The starting design is a 63-residue helical minibinder modelled against the chemotaxis protein CheW from Eubacteriales. Its first two helices and the loop between them lie against the target's strands and neighbouring loops. Every structure and every effect on binding described here is predicted by computation, not measured.

Target sequence: MEANEEIIENKIDDLYMVFIINNQKYALSSKYIIEIIEMLPITKVPFLPNYMKGIINLRSTIIPVMDARMRFDMEPIAYNERTCIIIIENDSNKIGLIVDAVNEVINISPTQSMNMNSNNDESKENFIKGVSEINDEVQLILDCDSLMKIVEDIKNEINE

Starting binder: SAARERRRGVRRIVVRLLRFGEVPPDFDVEDMFDIADSGEGWEELLAYAERSPEALAAFLRSR

The two are predicted to dock like this:
Amino acid sequence: MEANEEIIENKIDDLYMVFIINNQKYALSSKYIIEIIEMLPITKVPFLPNYMKGIINLRSTIIPVMDARMRFDMEPIAYNERTCIIIIENDSNKIGLIVDAVNEVINISPTQSMNMNSNNDESKENFIKGVSEINDEVQLILDCDSLMKIVEDIKNEINE
Amino acid sequence: SAARERRRGVRRIVVRLLRFGEVPPDFDVEDMFDIADSGEGWEELLAYAERSPEALAAFLRSR
Repeated sequence: MEANEEIIENKIDDLYMVFIINNQKYALSSKYIIEIIEMLPITKVPFLPNYMKGIINLRSTIIPVMDARMRFDMEPIAYNERTCIIIIENDSNKIGLIVDAVNEVINISPTQSMNMNSNNDESKENFIKGVSEINDEVQLILDCDSLMKIVEDIKNEINE
Repeated sequence: SAARERRRGVRRIVVRLLRFGEVPPDFDVEDMFDIADSGEGWEELLAYAERSPEALAAFLRSR
């Protein structure tokens, strides 16, 4: 059975929001994005890792928020007018991801990216699933499902 | 403030475009924030955003 090598037509599934963490470009697929908002008051929750800043109340929905700089072991900065919370969701979880800024919307086809399936250098989490180079700039493609699963794992540990 | 409200508008426009899949490649969101911060060109930005994503993109490129 010879596989069909048809070109998959690009659509909304190839759209990515490019955001900035510590002057590095990252991208996440638009299919996960629910909303992009300014910083809201964060209610701290005790006994969480430092990168889990707490929860926000968005129109009566409680959403945990993660600071991307701290999650990636970077120096934190004061939040400012360009700081955004990107609300992302999959089948199981909804979280807010705090980023330095949102930068542009681009189209990344499968042929423009390289997969990264394992972390050979560190035993850390695998939140980057790919790398793309577009307009002579590199974007690290975020693995949203892996990132959101960590929040679920933290919730389960608290309940134990 | 007026800039804060304009920035909120930018974020809403961006999410709408992401959701409808009509955004031209290389849509420069940072320029939209610059316009929101200064206010210069803001009314034009809103007008072009209302017409179409392509009109907005062309406006941003022409600046």

Helix 1 runs along target residues I33 to E38, the loop pairs its backbone with target V105, and helix 2 meets target N103 and R82. Each variant is made from, and compared with, the best design so far, called the parent.

## Variant 1: position 27

The first swap is F to D at position 27, where the loop's phenylalanine rests on target V105 and shares a backbone hydrogen bond with it. This is likely a large setback. The variant has no reliable placement on the target, perhaps because a carboxylate is costly to bury beside valine.

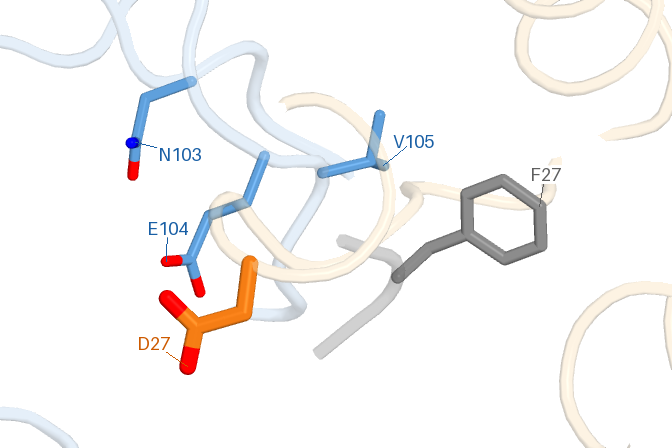
F to D at position 27, overlaid on the parent's pose, with the old side chain gray, the new one orange and target N103, E104 and V105 blue. The close-ups each come from a single predicted structure, whose polar contacts are dashed; the discussion ignores those that don't recur across predictions.

## Variant 2: position 7

In helix 1, R to V at position 7 replaces an arginine lying against target E81. The predicted direction for binding is sharply downward. No dependable complex emerges. Valine is probably too short to reach the glutamate, offers it no positive charge, and suits a helix less well.

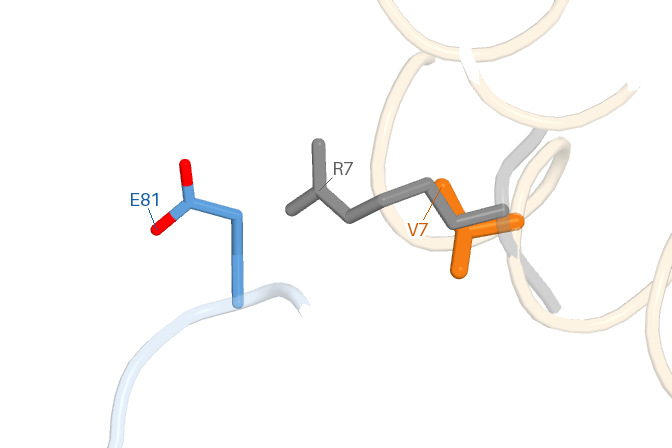
R to V at position 7, beside target E81.

## Variant 3: positions 8 and 29

This variant combines R to A at position 8 with V to I at position 29. Binder R8 forms a salt bridge with target E38, while V29, in helix 2, sits against target N103 and E104. With both swaps, the complex is expected to be far less stable. Its arrangement is uncertain; the lost charge or the added bulk could be responsible.

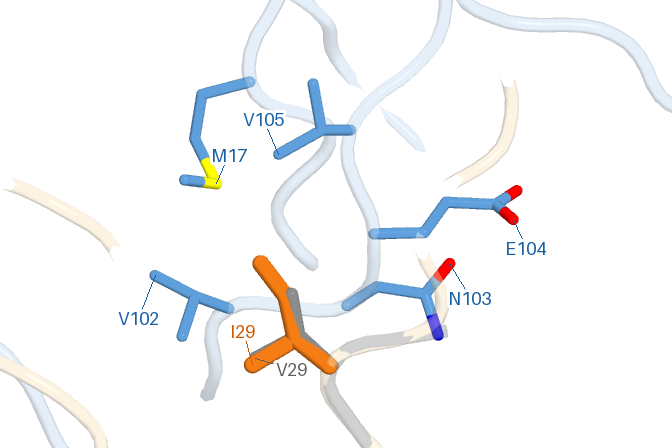
V to I at position 29, with target M17 and V102 to V105.

## Variant 4: positions 11 and 30

Here R to M at position 11 accompanies E to L at position 30. Binder R11 lies across target I36, I37, E38 and C84 and hydrogen-bonds to the E81 backbone; binder E30 hydrogen-bonds to target N103. The pair is likely a major setback. The binder finds no convincing position, plausibly because neither new side chain can replace those polar interactions.

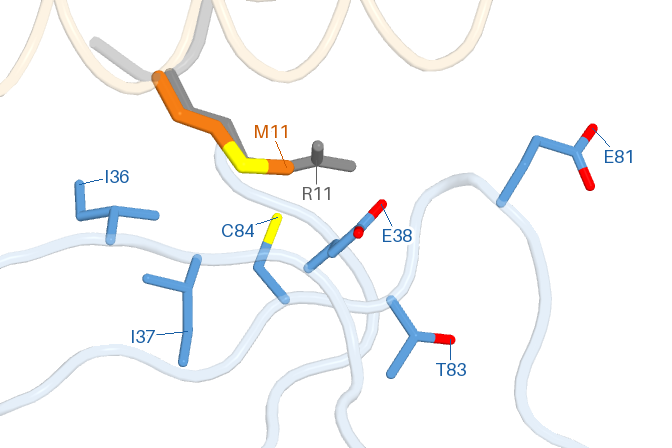
R to M at position 11, with target I36 to E38, E81 and C84.

## Variant 5: positions 27 and 48

F to I at position 27 changes the residue on target V105, and Y to A at position 48 changes a helix 3 residue with no lasting target contact. Predicted binding moves sharply upward, and this variant becomes the parent.

Binder I27 keeps the backbone hydrogen bond to V105 but not the ring's packing. In helix 1, V14 now meets target M17, while R19 stops packing against target I34. A smaller, β-branched residue may favor an extended loop and let the helix settle differently, though neither swap can be credited alone.

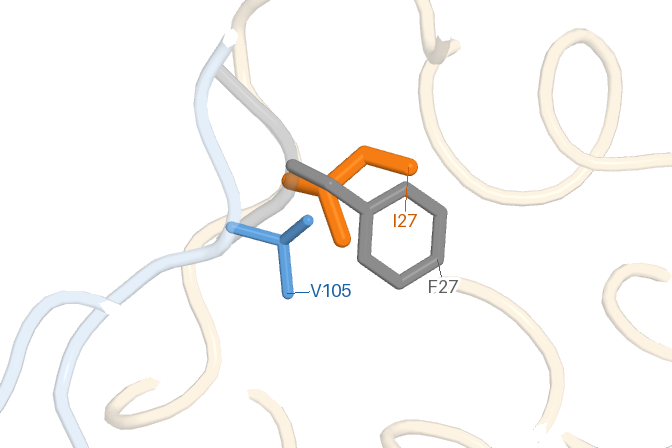
F to I at position 27, beside target V105.

## Variant 6: position 29

V to S at position 29 replaces a valine that now nestles against target V102, N103 and E104. Assuming the binder takes this serine, the modelled complex is much less stable. Serine hydrogen-bonds to the backbone of target V102 and N103, but binder I27 and E30 lose their backbone bonds to the target. Valine's nonpolar bulk seems to hold this stretch in register.

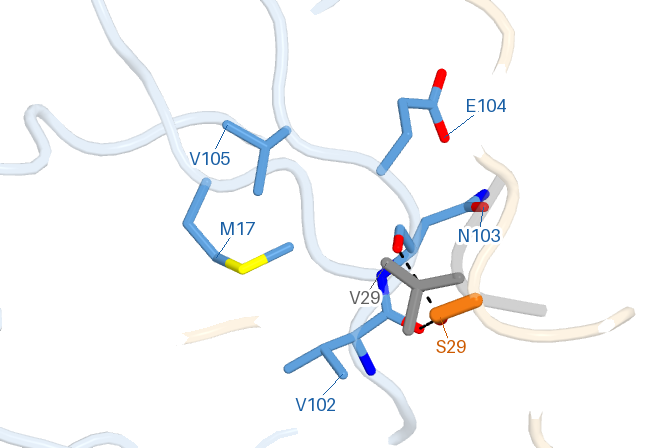
V to S at position 29, with target M17 and V102 to V105.

## Variant 7: position 15

V to A at position 15 trims a helix 1 side chain resting on target E35 and I36. The likely result is a large setback. Alanine only grazes those residues, binder V14 leaves target M17, and binder R19 loses its hydrogen bond to the target I33 backbone. Valine probably fills a space that seats the surrounding helix.

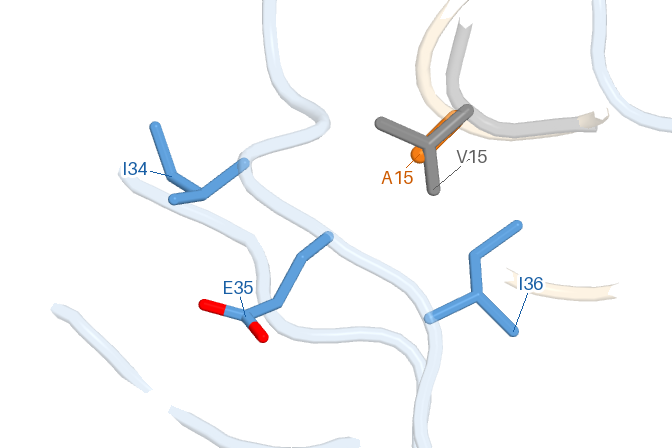
V to A at position 15, with target I34, E35 and I36.

## Variant 8: positions 18 and 33

L to Q at position 18 comes with F to Y at position 33. Binder L18 sits among target L15, M17, S30, I33 and V105, and binder F33 leans on target R82 and V102. The computed trend in binding is steeply downward. No trustworthy arrangement results. An amide may suit leucine's largely hydrophobic pocket poorly, but the tyrosine hydroxyl could also contribute.

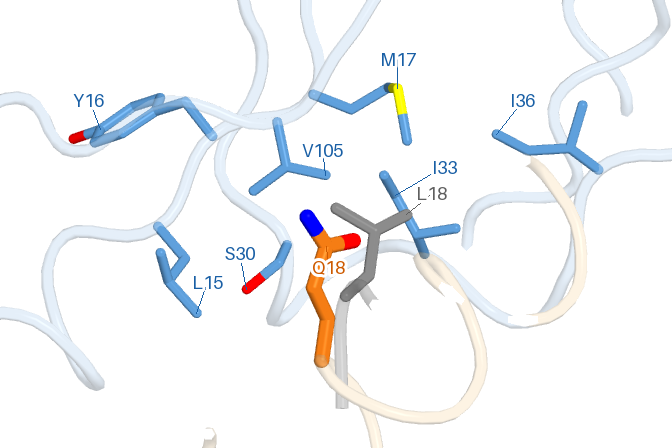
L to Q at position 18, among target L15, M17, S30, I33 and V105.

## Variant 9: positions 11 and 21

R to F at position 11 replaces the arginine reaching the target E81 backbone, and G to V at position 21 enlarges a loop residue that skims target I12, L15 and N107. With these swaps, the complex is predicted to be far less stable. Its geometry is unresolved. Phenylalanine cannot donate arginine's hydrogen bond, and valine may strain a turn that glycine permits.

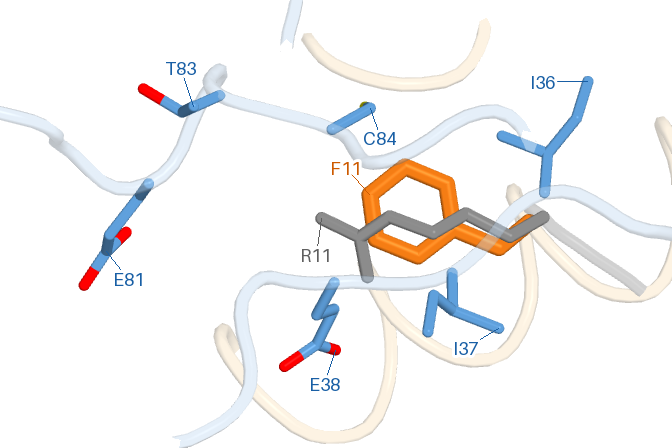
R to F at position 11, with target I36 to E38, E81 and C84.

## Variant 10: positions 18 and 22

L to F at position 18 puts a ring in the pocket beside target M17, while E to Y at position 22 replaces a loop glutamate paired with target K11. Together they are likely a severe setback. The binder cannot be placed with confidence, which may reflect a crowded pocket, the missing salt bridge, or both.

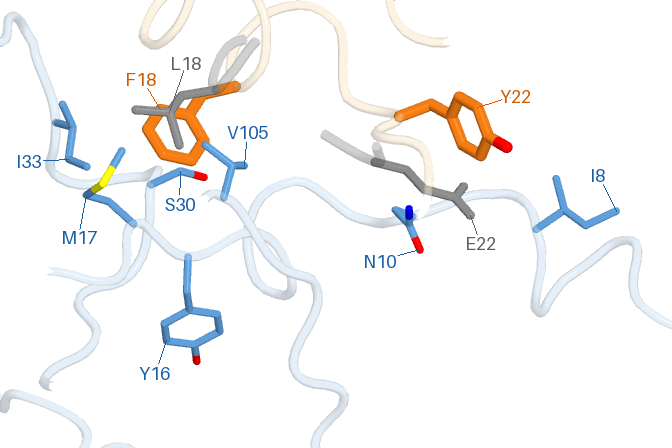
L to F at position 18 and E to Y at position 22, with target residues including N10, M17, S30 and V105.

## Variant 11: positions 15 and 37

The swaps are V to H at position 15, over target E35 and I36, and D to W at position 37, where helix 2 forms a salt bridge with target R82. Expected binding heads strongly downward.

The binder shifts. Histidine touches target E35 and hydrogen-bonds to the I34 backbone, and tryptophan meets target E81, but binder R11, V14 and R19 each lose an interaction. The larger side chains appear to gain their contacts by unseating helix 1.

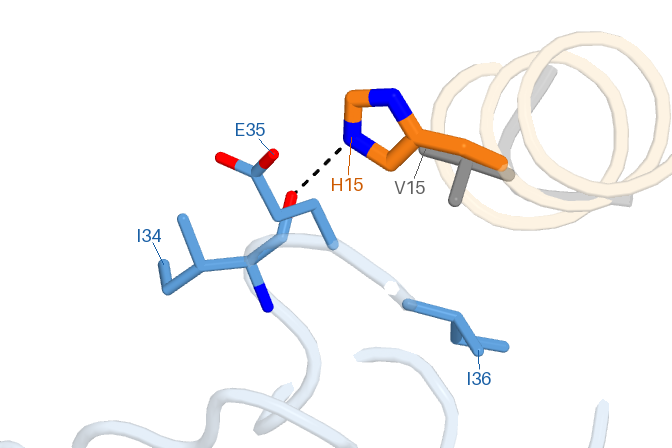
V to H at position 15, with target I34, E35 and I36.

## Variant 12: positions 23 and 27

V to D at position 23 and I to K at position 27 both alter the loop. Binder V23 touches target L15 and hydrogen-bonds through its backbone to target N107; binder I27 pairs with target V105. Given both swaps, the modelled complex is much less stable. No clear binding mode remains, possibly because charges fit poorly beside these nonpolar target side chains.

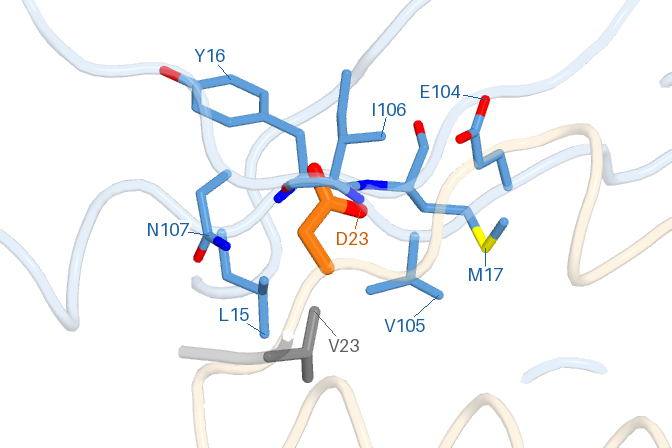
V to D at position 23, overlaid on the parent's pose, with target residues including L15, V105 and N107.

## Variant 13: position 26

D to R at position 26 reverses the charge of a loop residue that has no persistent target contact in the parent. This is likely an improvement, and the variant becomes the new parent.

Arginine forms a salt bridge with target E104 and lies against target I106, while binder V23 gains packing on target N107. In the starting design the aspartate sits near E104, so the swap plausibly turns an unfavorable charge into an attractive one.

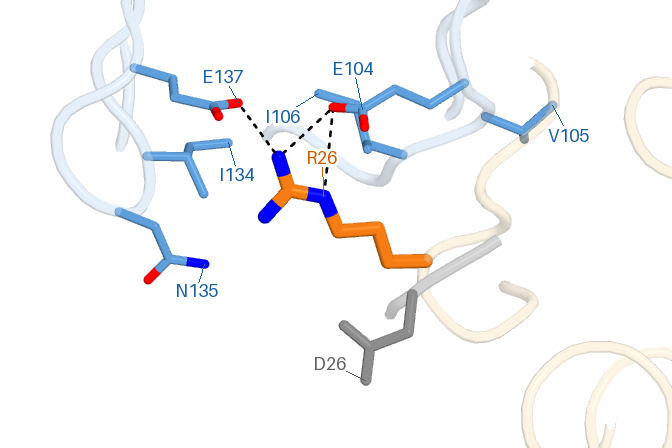
D to R at position 26, with target residues including E104, I106 and N135.

## Variant 14: positions 18 and 30

L to S at position 18 shrinks the residue in the pocket beside target M17, and E to D at position 30 shortens a hydrogen-bonding partner of target N103. The predicted effect on binding points far downward. The binder's position is left in doubt. Serine probably leaves the pocket underfilled, and aspartate may fall short of its partner.

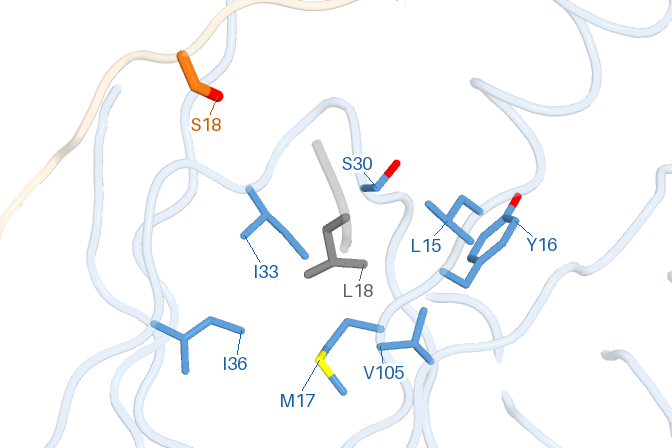
L to S at position 18, overlaid on the parent's pose, among target L15, M17, S30, I33 and V105.

## Variant 15: position 17

L to M at position 17 changes a helix 1 residue that only brushes target L15. Assuming this swap, the complex is predicted to be about as stable as before, so the parent stays. Methionine is equally peripheral, which may explain the tolerance. Binder P24 gains a backbone hydrogen bond to target N107, while binder V23 and V29 lose some packing.

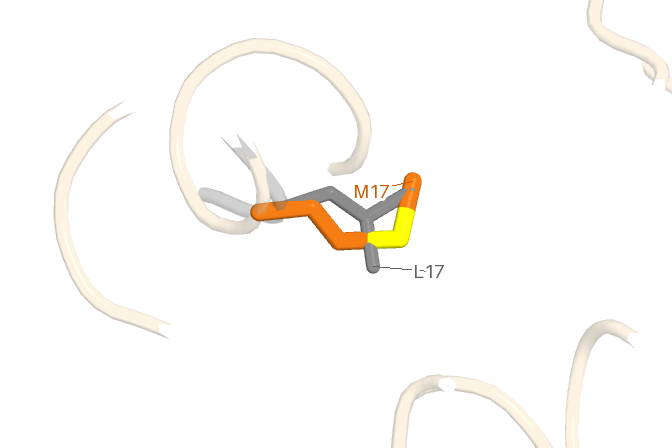
L to M at position 17, with no target residue near enough to draw.

## Variant 16: positions 11 and 37

R to H at position 11 replaces the arginine spanning target I36 to E38, C84 and E81, and D to E at position 37 lengthens a partner of target R82. The combination is likely a setback. Histidine reaches only target I36 and I37, glutamate fails to keep the salt bridge, and binder V29 slips off target V102. Reach and geometry seem to matter alongside charge, although the two effects are not separated.

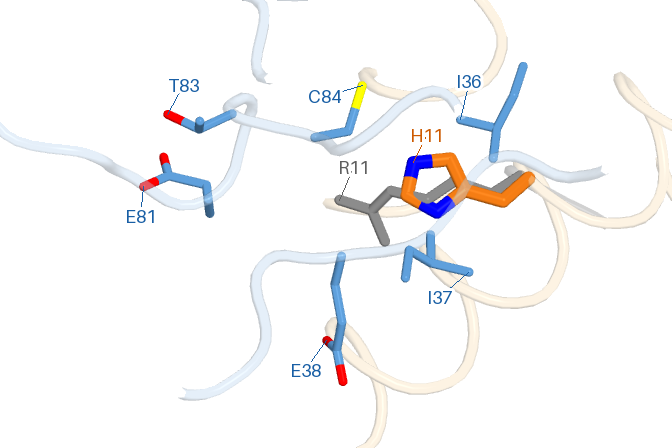
R to H at position 11, with target I36 to E38, E81 and C84.

## The resulting design

The best design overall is variant 13, predicted to bind far better than the start. It carries F to I at position 27, Y to A at position 48 and D to R at position 26.

Final binder: SAARERRRGVRRIVVRLLRFGEVPPRIDVEDMFDIADSGEGWEELLAAAERSPEALAAFLRSR

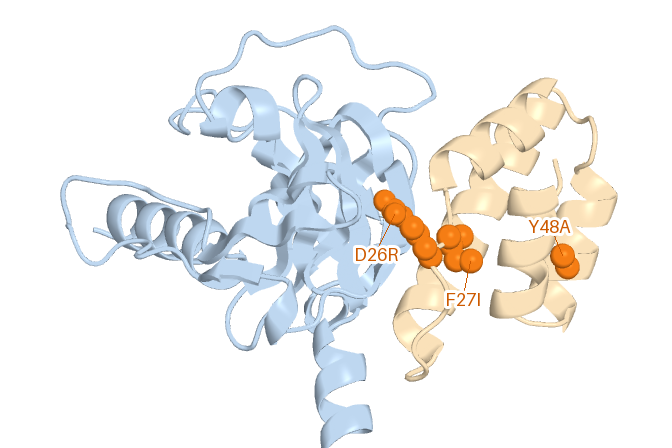
The final complex, with the target pale blue, the binder pale orange and side chains that differ from the start as orange spheres.

## What CheW asks of a binder

The predictions favor a closely fitted aliphatic center: binder L18 in the pocket around target M17 and V105, with V14, V15 and V29 packed nearby. They also favor backbone pairing from binder positions 27, 29 and 30 to target V105 and N103, with isoleucine at 27 in the best combination tried.

Around this center, the favored residues complement the target's charges. Binder R4, R7, R8 and R11 face target E38 and E81, and binder R26 meets target E104. Binder D34 and D37 pair with target R82, against which binder F33 packs.

The predictions argue against shortening positions 7 or 15, placing serine at 29, or placing aspartate at 27. Every variant replacing binder R11 or L18 also fares worse, though always with a second swap present. New contacts are unlikely to pay if they disturb the backbone pairing or the seating of helix 1.